The target was a putative gamma-glutamylcyclotransferase from Pseudomonadota.

Target sequence: MSTYSVFTYGTLQVPVVMHAVTGKELKPVAATLVGYQCFKFREKTFPGIIKNSTCTIDGMLYRNIDQQTLERIDQFEDVAYERCMLDVQVGDKTEQAFVYVTRDEYRKWLSDEEWDLVEFEREHLEKYLKRIAGL

Starting nanobody, numbered sequentially along the chain: QVQLQESGGGLVQAGGSLRLSCAASGTLDLVIFRGWYRQAPGKEREFVATIFTVGYLLYADSVKGRFTISRDNAKNTVYLQMNSLKPEDTAVYYCAVLRWEGGLVKYWGQGTQVTVSS

Modelled complex:
Amino acid sequence: MSTYSVFTYGTLQVPVVMHAVTGKELKPVAATLVGYQCFKFREKTFPGIIKNSTCTIDGMLYRNIDQQTLERIDQFEDVAYERCMLDVQVGDKTEQAFVYVTRDEYRKWLSDEEWDLVEFEREHLEKYLKRIAGL
Amino acid sequence: QVQLQESGGGLVQAGGSLRLSCAASGTLDLVIFRGWYRQAPGKEREFVATIFTVGYLLYADSVKGRFTISRDNAKNTVYLQMNSLKPEDTAVYYCAVLRWEGGLVKYWGQGTQVTVSS
Repeated sequence: MSTYSVFTYGTLQVPVVMHAVTGKELKPVAATLVGYQCFKFREKTFPGIIKNSTCTIDGMLYRNIDQQTLERIDQFEDVAYERCMLDVQVGDKTEQAFVYVTRDEYRKWLSDEEWDLVEFEREHLEKYLKRIAGL
Repeated sequence: QVQLQESGGGLVQAGGSLRLSCAASGTLDLVIFRGWYRQAPGKEREFVATIFTVGYLLYADSVKGRFTISRDNAKNTVYLQMNSLKPEDTAVYYCAVLRWEGGLVKYWGQGTQVTVSS
């Protein structure tokens, strides 16, 4: 069976969000993505990333993702993103992972404000969970 | 395939306390959360409190500080401790389970009446 790795830089870094999206209690490791910058979408609480050779993004790497789980994540990420295979850094090592990158036609919807996980967890997580879990 | 049985409802004076229980049976793998909703006469069913399997807790604003959700996994039971009860808390309280079955499916109990008199 094929398994995959997925690097997340947004809301899927939060364990309860990933569990609600996939039905699985997945355990990630810390990772970074070089050459990208992370921004909020305008009037939204979730982010998108675009290439920027001077930037690095902190995130989480989920390994051993089966095909069904990957398809569920694809459905959750929806139309604004393209799934790309990119190199991510885990400590001193490089691993390939799928990363959801903002499609060119959606770049105009990104703000110039960087997305912040701590702010998301503090200010938006509760309402976000209510929406995605159908509360 | 998930069966839920509420207990602990009743009549209580304003300012009083009640503890609701919800025992679950059936297929309990892949549960995302367990929680409580309520429905007052003439109103839509509304969210009260949940505990996610990963431990995250949510409460409706109207009950924060007064209600506490907890669980006993060995008994497959969740509890709702309701303190400082008000007449507006009068409702049928329903236990709910959200389970992942290729999508999210919600299961309900039959409900237990809570009546808060002034």

All structures and binding outcomes here were computed, and none was measured.

For the first candidate, Thr53Ile in the binder's CDR2, predicted affinity fell sharply relative to the starting design. Thr53 had rested against the target's His19, and the variant could not be placed reliably. Isoleucine adds bulk and removes a hydroxyl, and either may have mattered.

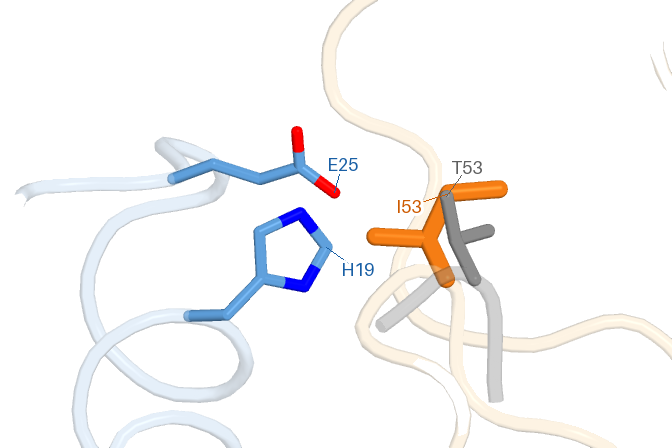
Thr53Ile beside the target's His19 and Glu25, with the old side chain gray, the new one orange and target residues blue. Throughout, dashed lines are the polar contacts of just the one model drawn; the text goes by what most predictions agree on, which may be fewer bonds.

Following Phe52Met, also in CDR2, the complex showed essentially unchanged predicted binding. Methionine kept the contact with the target's Val16, while neighboring contacts were both gained and lost. A long, flexible hydrophobic side chain could apparently stand in for the ring, but the starting sequence remained the working design.

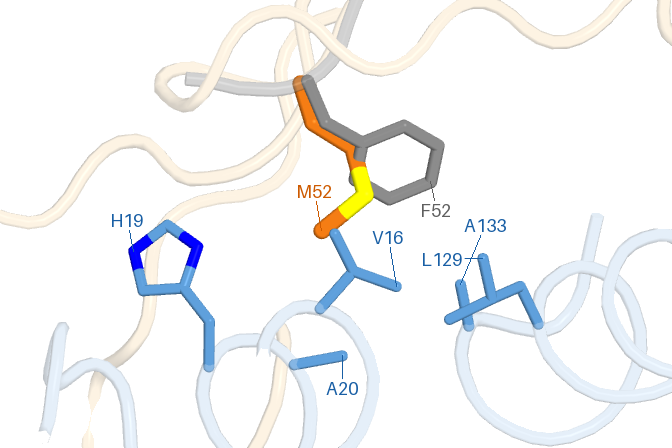
Phe52Met with the target's Val16, His19, Ala20, Leu129 and Ala133.

Given Val31Ser in CDR1, modelled binding dropped steeply. Valine had only grazed the target's His19, so the contacts did not explain why the variant lacked a dependable pose. Perhaps the valine helped shape its own loop.

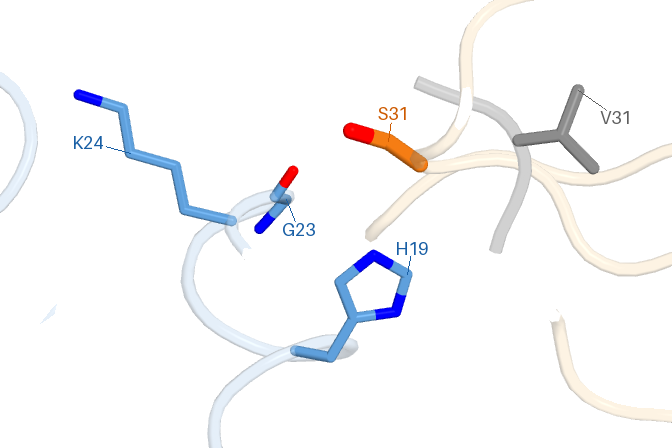
Val31Ser, overlaid on the earlier design's pose, near the target's His19, Gly23 and Lys24.

The candidate combining Ile32Gln and Phe33Ile was predicted to be a far weaker binder than the working design. These CDR1 residues had bridged two stretches of the target, Ile32 meeting His19 and Ala20, and Phe33 meeting Ala133 and Leu135. No convincing complex emerged, and the added polarity could not be separated from the loss of the ring.

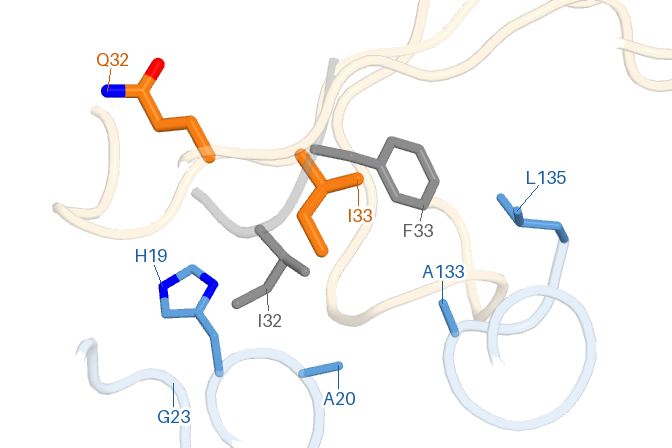
Ile32Gln and Phe33Ile, overlaid on the earlier design's pose, with the target's His19, Ala20, Ala133 and Leu135.

With Ile32Thr and Leu58Phe together, computed affinity fell a long way. The pair shrank the side chain facing the target's His19 and Ala20 and enlarged the CDR2 side chain lying against its Glu126. The pose became uncertain, and either change could have been responsible.

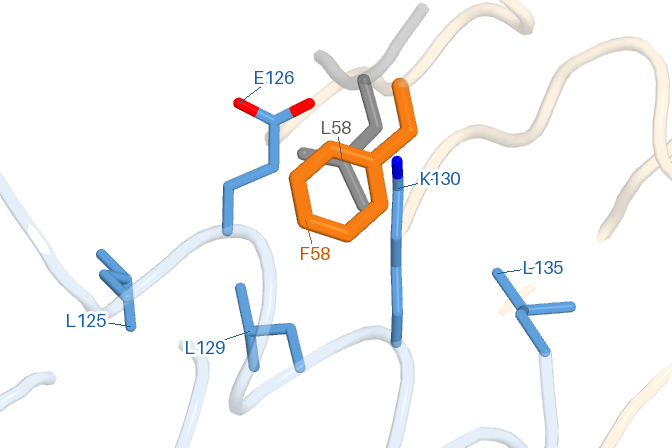
Leu58Phe with the target's Leu125, Glu126, Leu129 and Lys130.

Following Leu58Ile, the complex showed improved predicted binding. Leucine had reached only the target's Glu126, whereas isoleucine also met Leu129 and Lys130 on the same helix. Branching nearer the backbone probably suited that surface. A close approach between the binder's Asp61 and the like-charged Glu126 also disappeared, and this candidate became the working design.

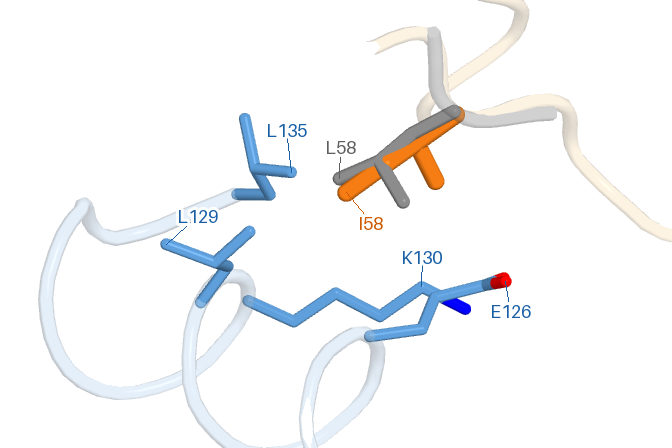
Leu58Ile with the target's Glu126, Leu129, Lys130 and Leu135.

Modelled binding dropped heavily when Ile32Thr was paired with Tyr56Ile. Tyr56, in CDR2, had covered a hydrophobic patch formed by the target's Val16, Leu125 and Leu129, which a shorter side chain might struggle to span. With no trustworthy pose and position 32 also altered, its share of the loss was unknown.

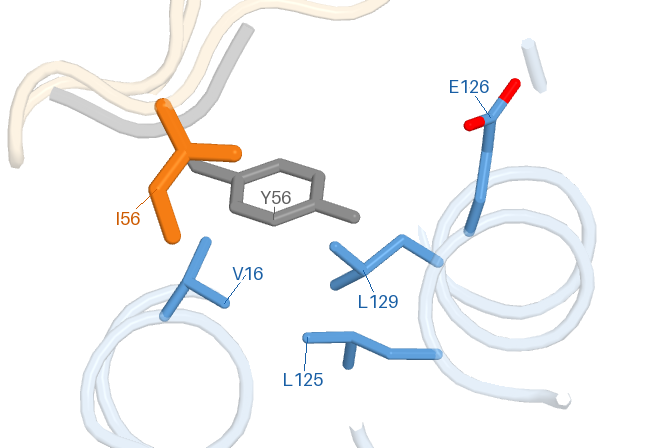
Tyr56Ile, overlaid on the earlier design's pose, with the target's Val16, Leu125 and Leu129.

The Phe52Glu and Leu104Lys candidate was predicted to be a weaker binder. In the working design, Phe52 lay against the target's Val16, Leu129 and Ala133. Glutamate kept Val16 and hydrogen-bonded to His19 but gave up the other two. In CDR3, Leu104 had only brushed the target, while lysine hydrogen-bonded to the backbone of its Ile132. Elsewhere, the binder's Phe33 and Thr50 lost the target's Leu135, though Tyr37 gained it, and the binder's Lys106 lost its backbone bond to Gly134. Putting a charge in a hydrophobic site was a plausible cost, but neither change was tested alone.

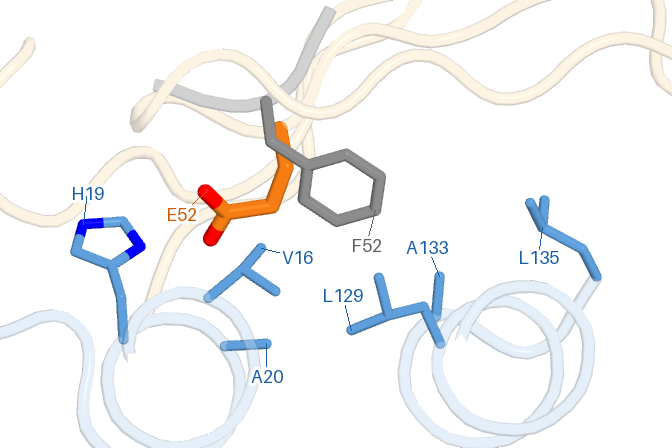
Phe52Glu with the target's Val16, His19, Leu129 and Ala133.

For Ile58Pro with Trp100Phe, predicted affinity fell markedly, and the binder found no clear placement. Trp100, in CDR3, had lain against the target's Gly23 and Arg72 and hydrogen-bonded to the backbone of Val21. Phenylalanine has no side-chain donor for that bond, while proline could have distorted the backbone at 58, so both were suspects.

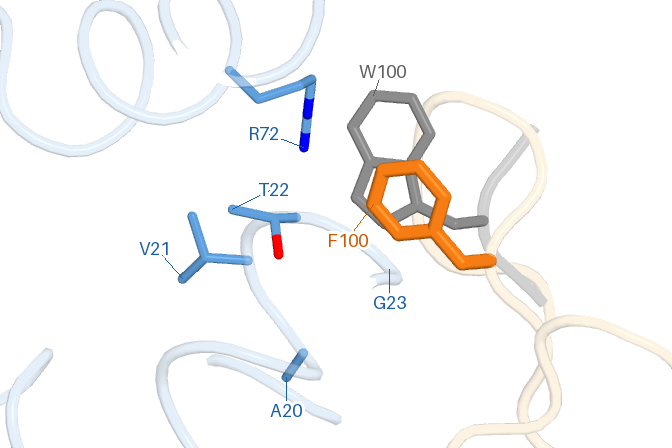
Trp100Phe with the target's Val21, Thr22, Gly23 and Arg72.

Following Phe52Val, modelled binding was severely impaired, and no reliable pose remained. Valine is hydrophobic but probably too short to fill the space among the target's Val16, Leu129 and Ala133. Since methionine had been tolerated, reach seemed more important than aromaticity.

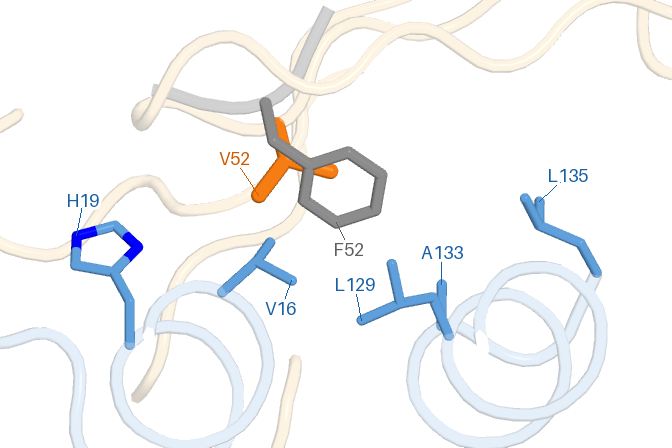
Phe52Val with the target's Val16, Leu129, Ala133 and Leu135.

Given Tyr56Lys and Leu104Phe, computed binding dropped substantially. One change brought a charge to the target's Val16, Leu125 and Leu129 patch, and the other put a ring where leucine had skimmed its Ala20, Ile132 and Ala133. The modelled complex was too uncertain to tell their effects apart.

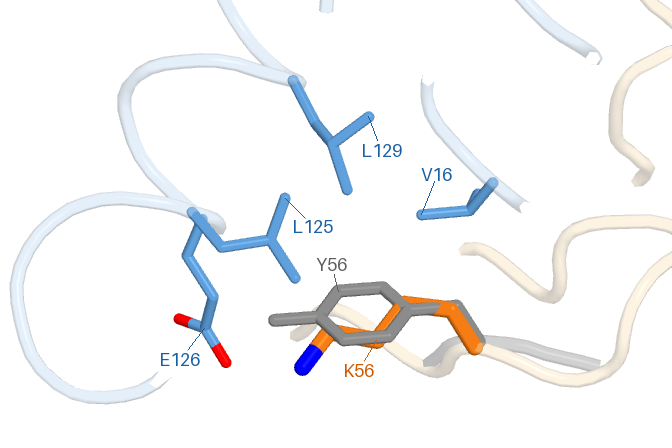
Tyr56Lys with the target's Val16, Leu125, Glu126 and Leu129.

The Ile32Asp and Phe33Tyr candidate was expected to be a much weaker binder, and it had no credible pose. It brought a carboxylate toward the target's His19 and Ala20 and a hydroxyl toward its Ala133 and Leu135. Burying either polar group could have been costly.

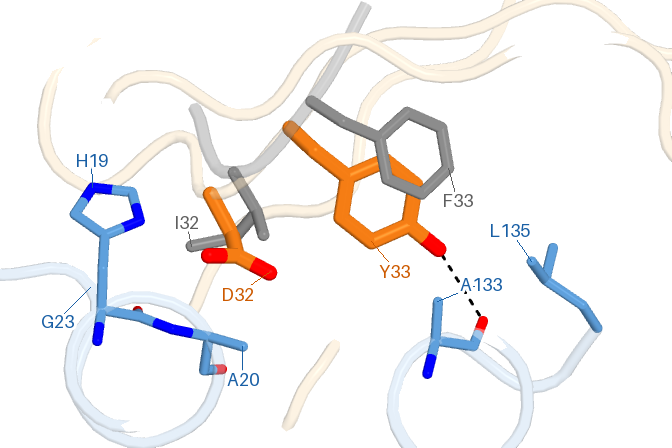
Ile32Asp and Phe33Tyr with the target's His19, Ala20, Ala133 and Leu135.

With Leu30Asp and Leu104Arg, predicted affinity rose. Leu30, in CDR1, had touched the target's Gly23, whereas aspartate formed salt bridges with its Lys24 and Arg72. Arg104 turned a marginal contact into a hydrogen bond to the backbone of the target's Ile132, although the binder's Ile32 lost touch with His19. Either new polar interaction might have supplied the gain, and both changes entered the working design.

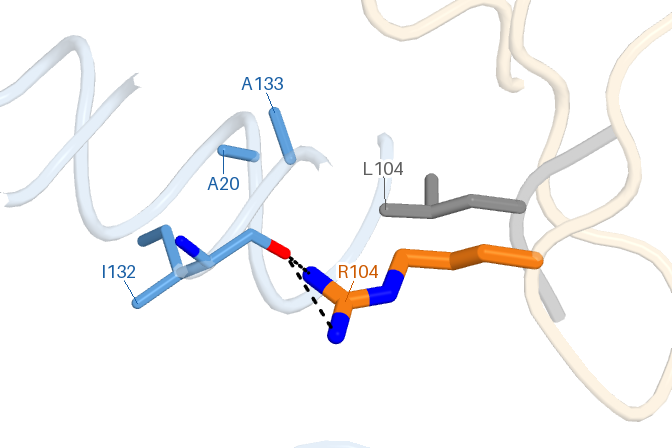
Leu104Arg with the target's Ala20, Ile132 and Ala133.

Following Val31Ile, predicted binding was about the same. Isoleucine, like valine, scarcely reached the target's His19. Set beside the serine result, this suggested that a branched hydrophobic residue mainly supported the loop. The working design kept valine.

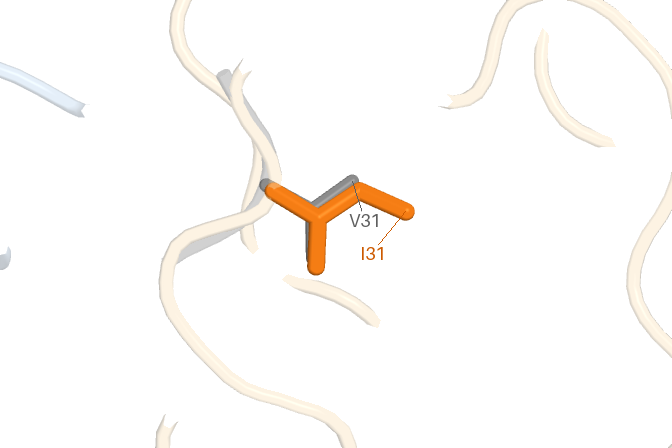
Val31Ile, with no target residue close enough to be drawn.

Given Ile32Thr alone, modelled binding dropped sharply. Threonine still touched the target's Ala20, so no lost contact accounted for the result. A smaller, more polar side chain probably covered that spot less well. This change might also have sufficed to spoil the two earlier pairs containing it.

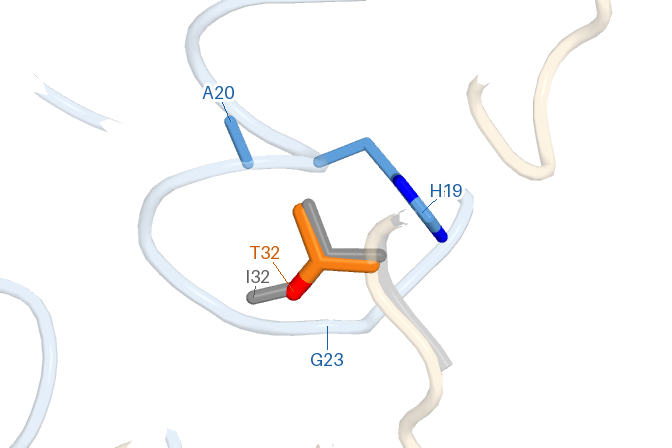
Ile32Thr with the target's His19, Ala20 and Gly23.

The reversion Ile58Leu was predicted to be a weaker binder than the working design. Leucine kept the target's Glu126 but lost Lys130. The preference for isoleucine thus held in a second background, again pointing to shape, since the two residues are isomers.

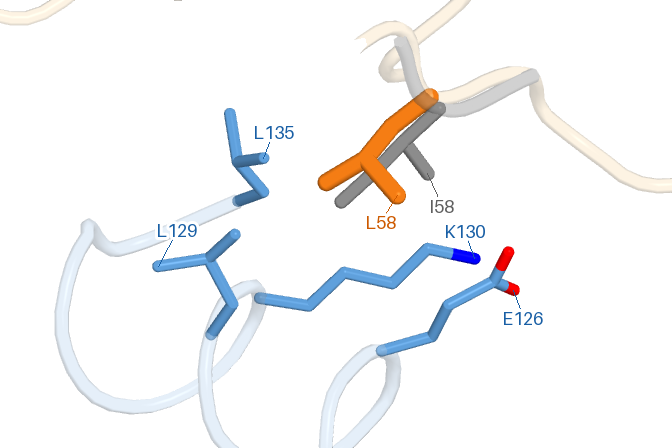
Ile58Leu with the target's Glu126, Leu129 and Lys130.

For Tyr56Arg, computed affinity fell. Arginine reached the same target residues, Val16, Leu125 and Leu129, so the difference presumably lay in the quality of the packing. A flexible, charged side chain would cover that hydrophobic patch less well than a ring, and tyrosine stayed.

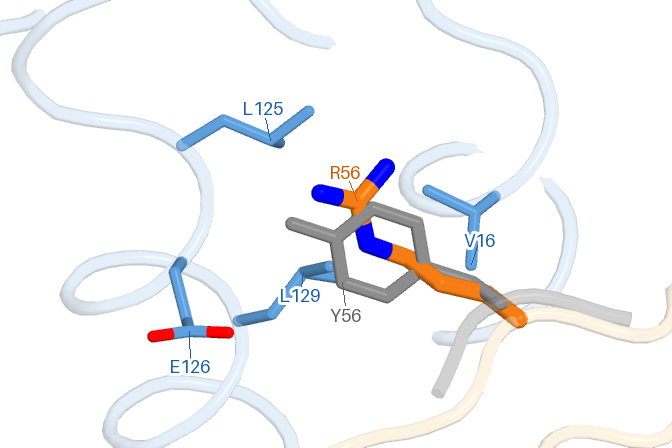
Tyr56Arg with the target's Val16, Leu125, Glu126 and Leu129.

Following Asp30Glu, the complex showed improved predicted binding. The salt bridges to the target's Lys24 and Arg72 persisted, so new partners did not explain the gain. The extra methylene may have let the carboxylate reach them with less strain. This change was kept.

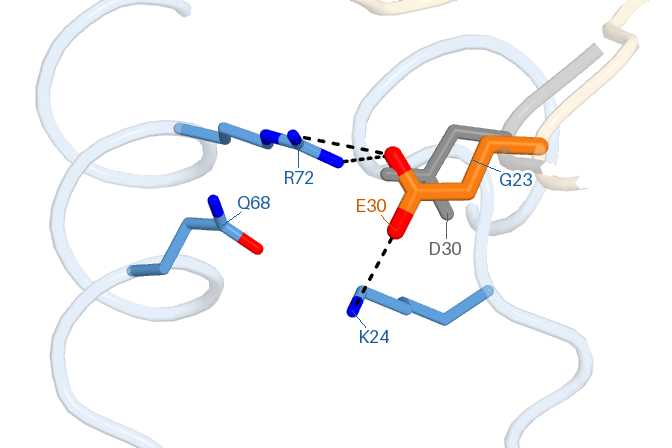
Asp30Glu with the target's Gly23, Lys24, Gln68 and Arg72.

That candidate was the best overall. Carrying Leu30Glu, Leu58Ile and Leu104Arg, it had a confidently modelled interface and was predicted to bind far better than the starting nanobody.

Final sequence: QVQLQESGGGLVQAGGSLRLSCAASGTLDEVIFRGWYRQAPGKEREFVATIFTVGYLIYADSVKGRFTISRDNAKNTVYLQMNSLKPEDTAVYYCAVLRWEGGRVKYWGQGTQVTVSS

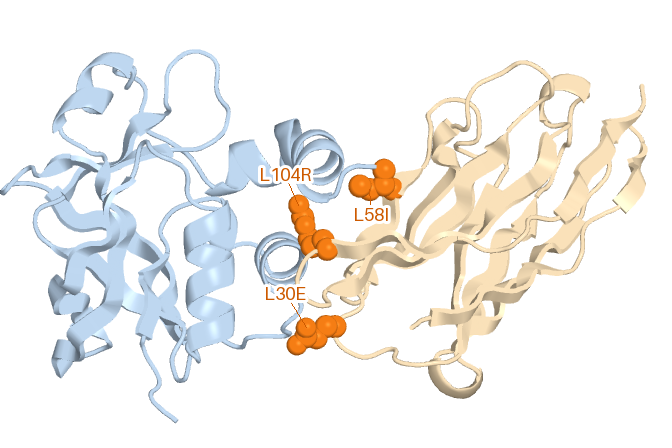
The final complex, with the target pale blue, the binder pale orange and the side chains that differ from the start as orange spheres.

Against this target, the predictions favored a hydrophobic center with polar contacts around it. In the center, the binder did best with isoleucine at 32 against the target's Ala20, a long hydrophobic residue at 52 (phenylalanine or methionine) beside Val16, tyrosine at 56 over Val16, Leu125 and Leu129, and isoleucine at 58 against Glu126 and Lys130. Threonine at 53 and valine or isoleucine at 31 were worth keeping. The binder's Phe33 and Trp100 also made central contacts, though each was changed only in a pair.

Around that center, the models favored an acid at 30, preferably glutamate, facing the target's Lys24 and Arg72. Arginine at 104 reached the backbone of the target's Ile132, though its own contribution was never isolated. The binder's Lys64 and Lys106, both untested, bonded to the target's Glu126 and Gly134 backbone, respectively. The predictions argued against small polar residues at 31 or 32, a short side chain at 52, isoleucine at 53 and charge on the hydrophobic patch, even when the replacement still touched the same target residues.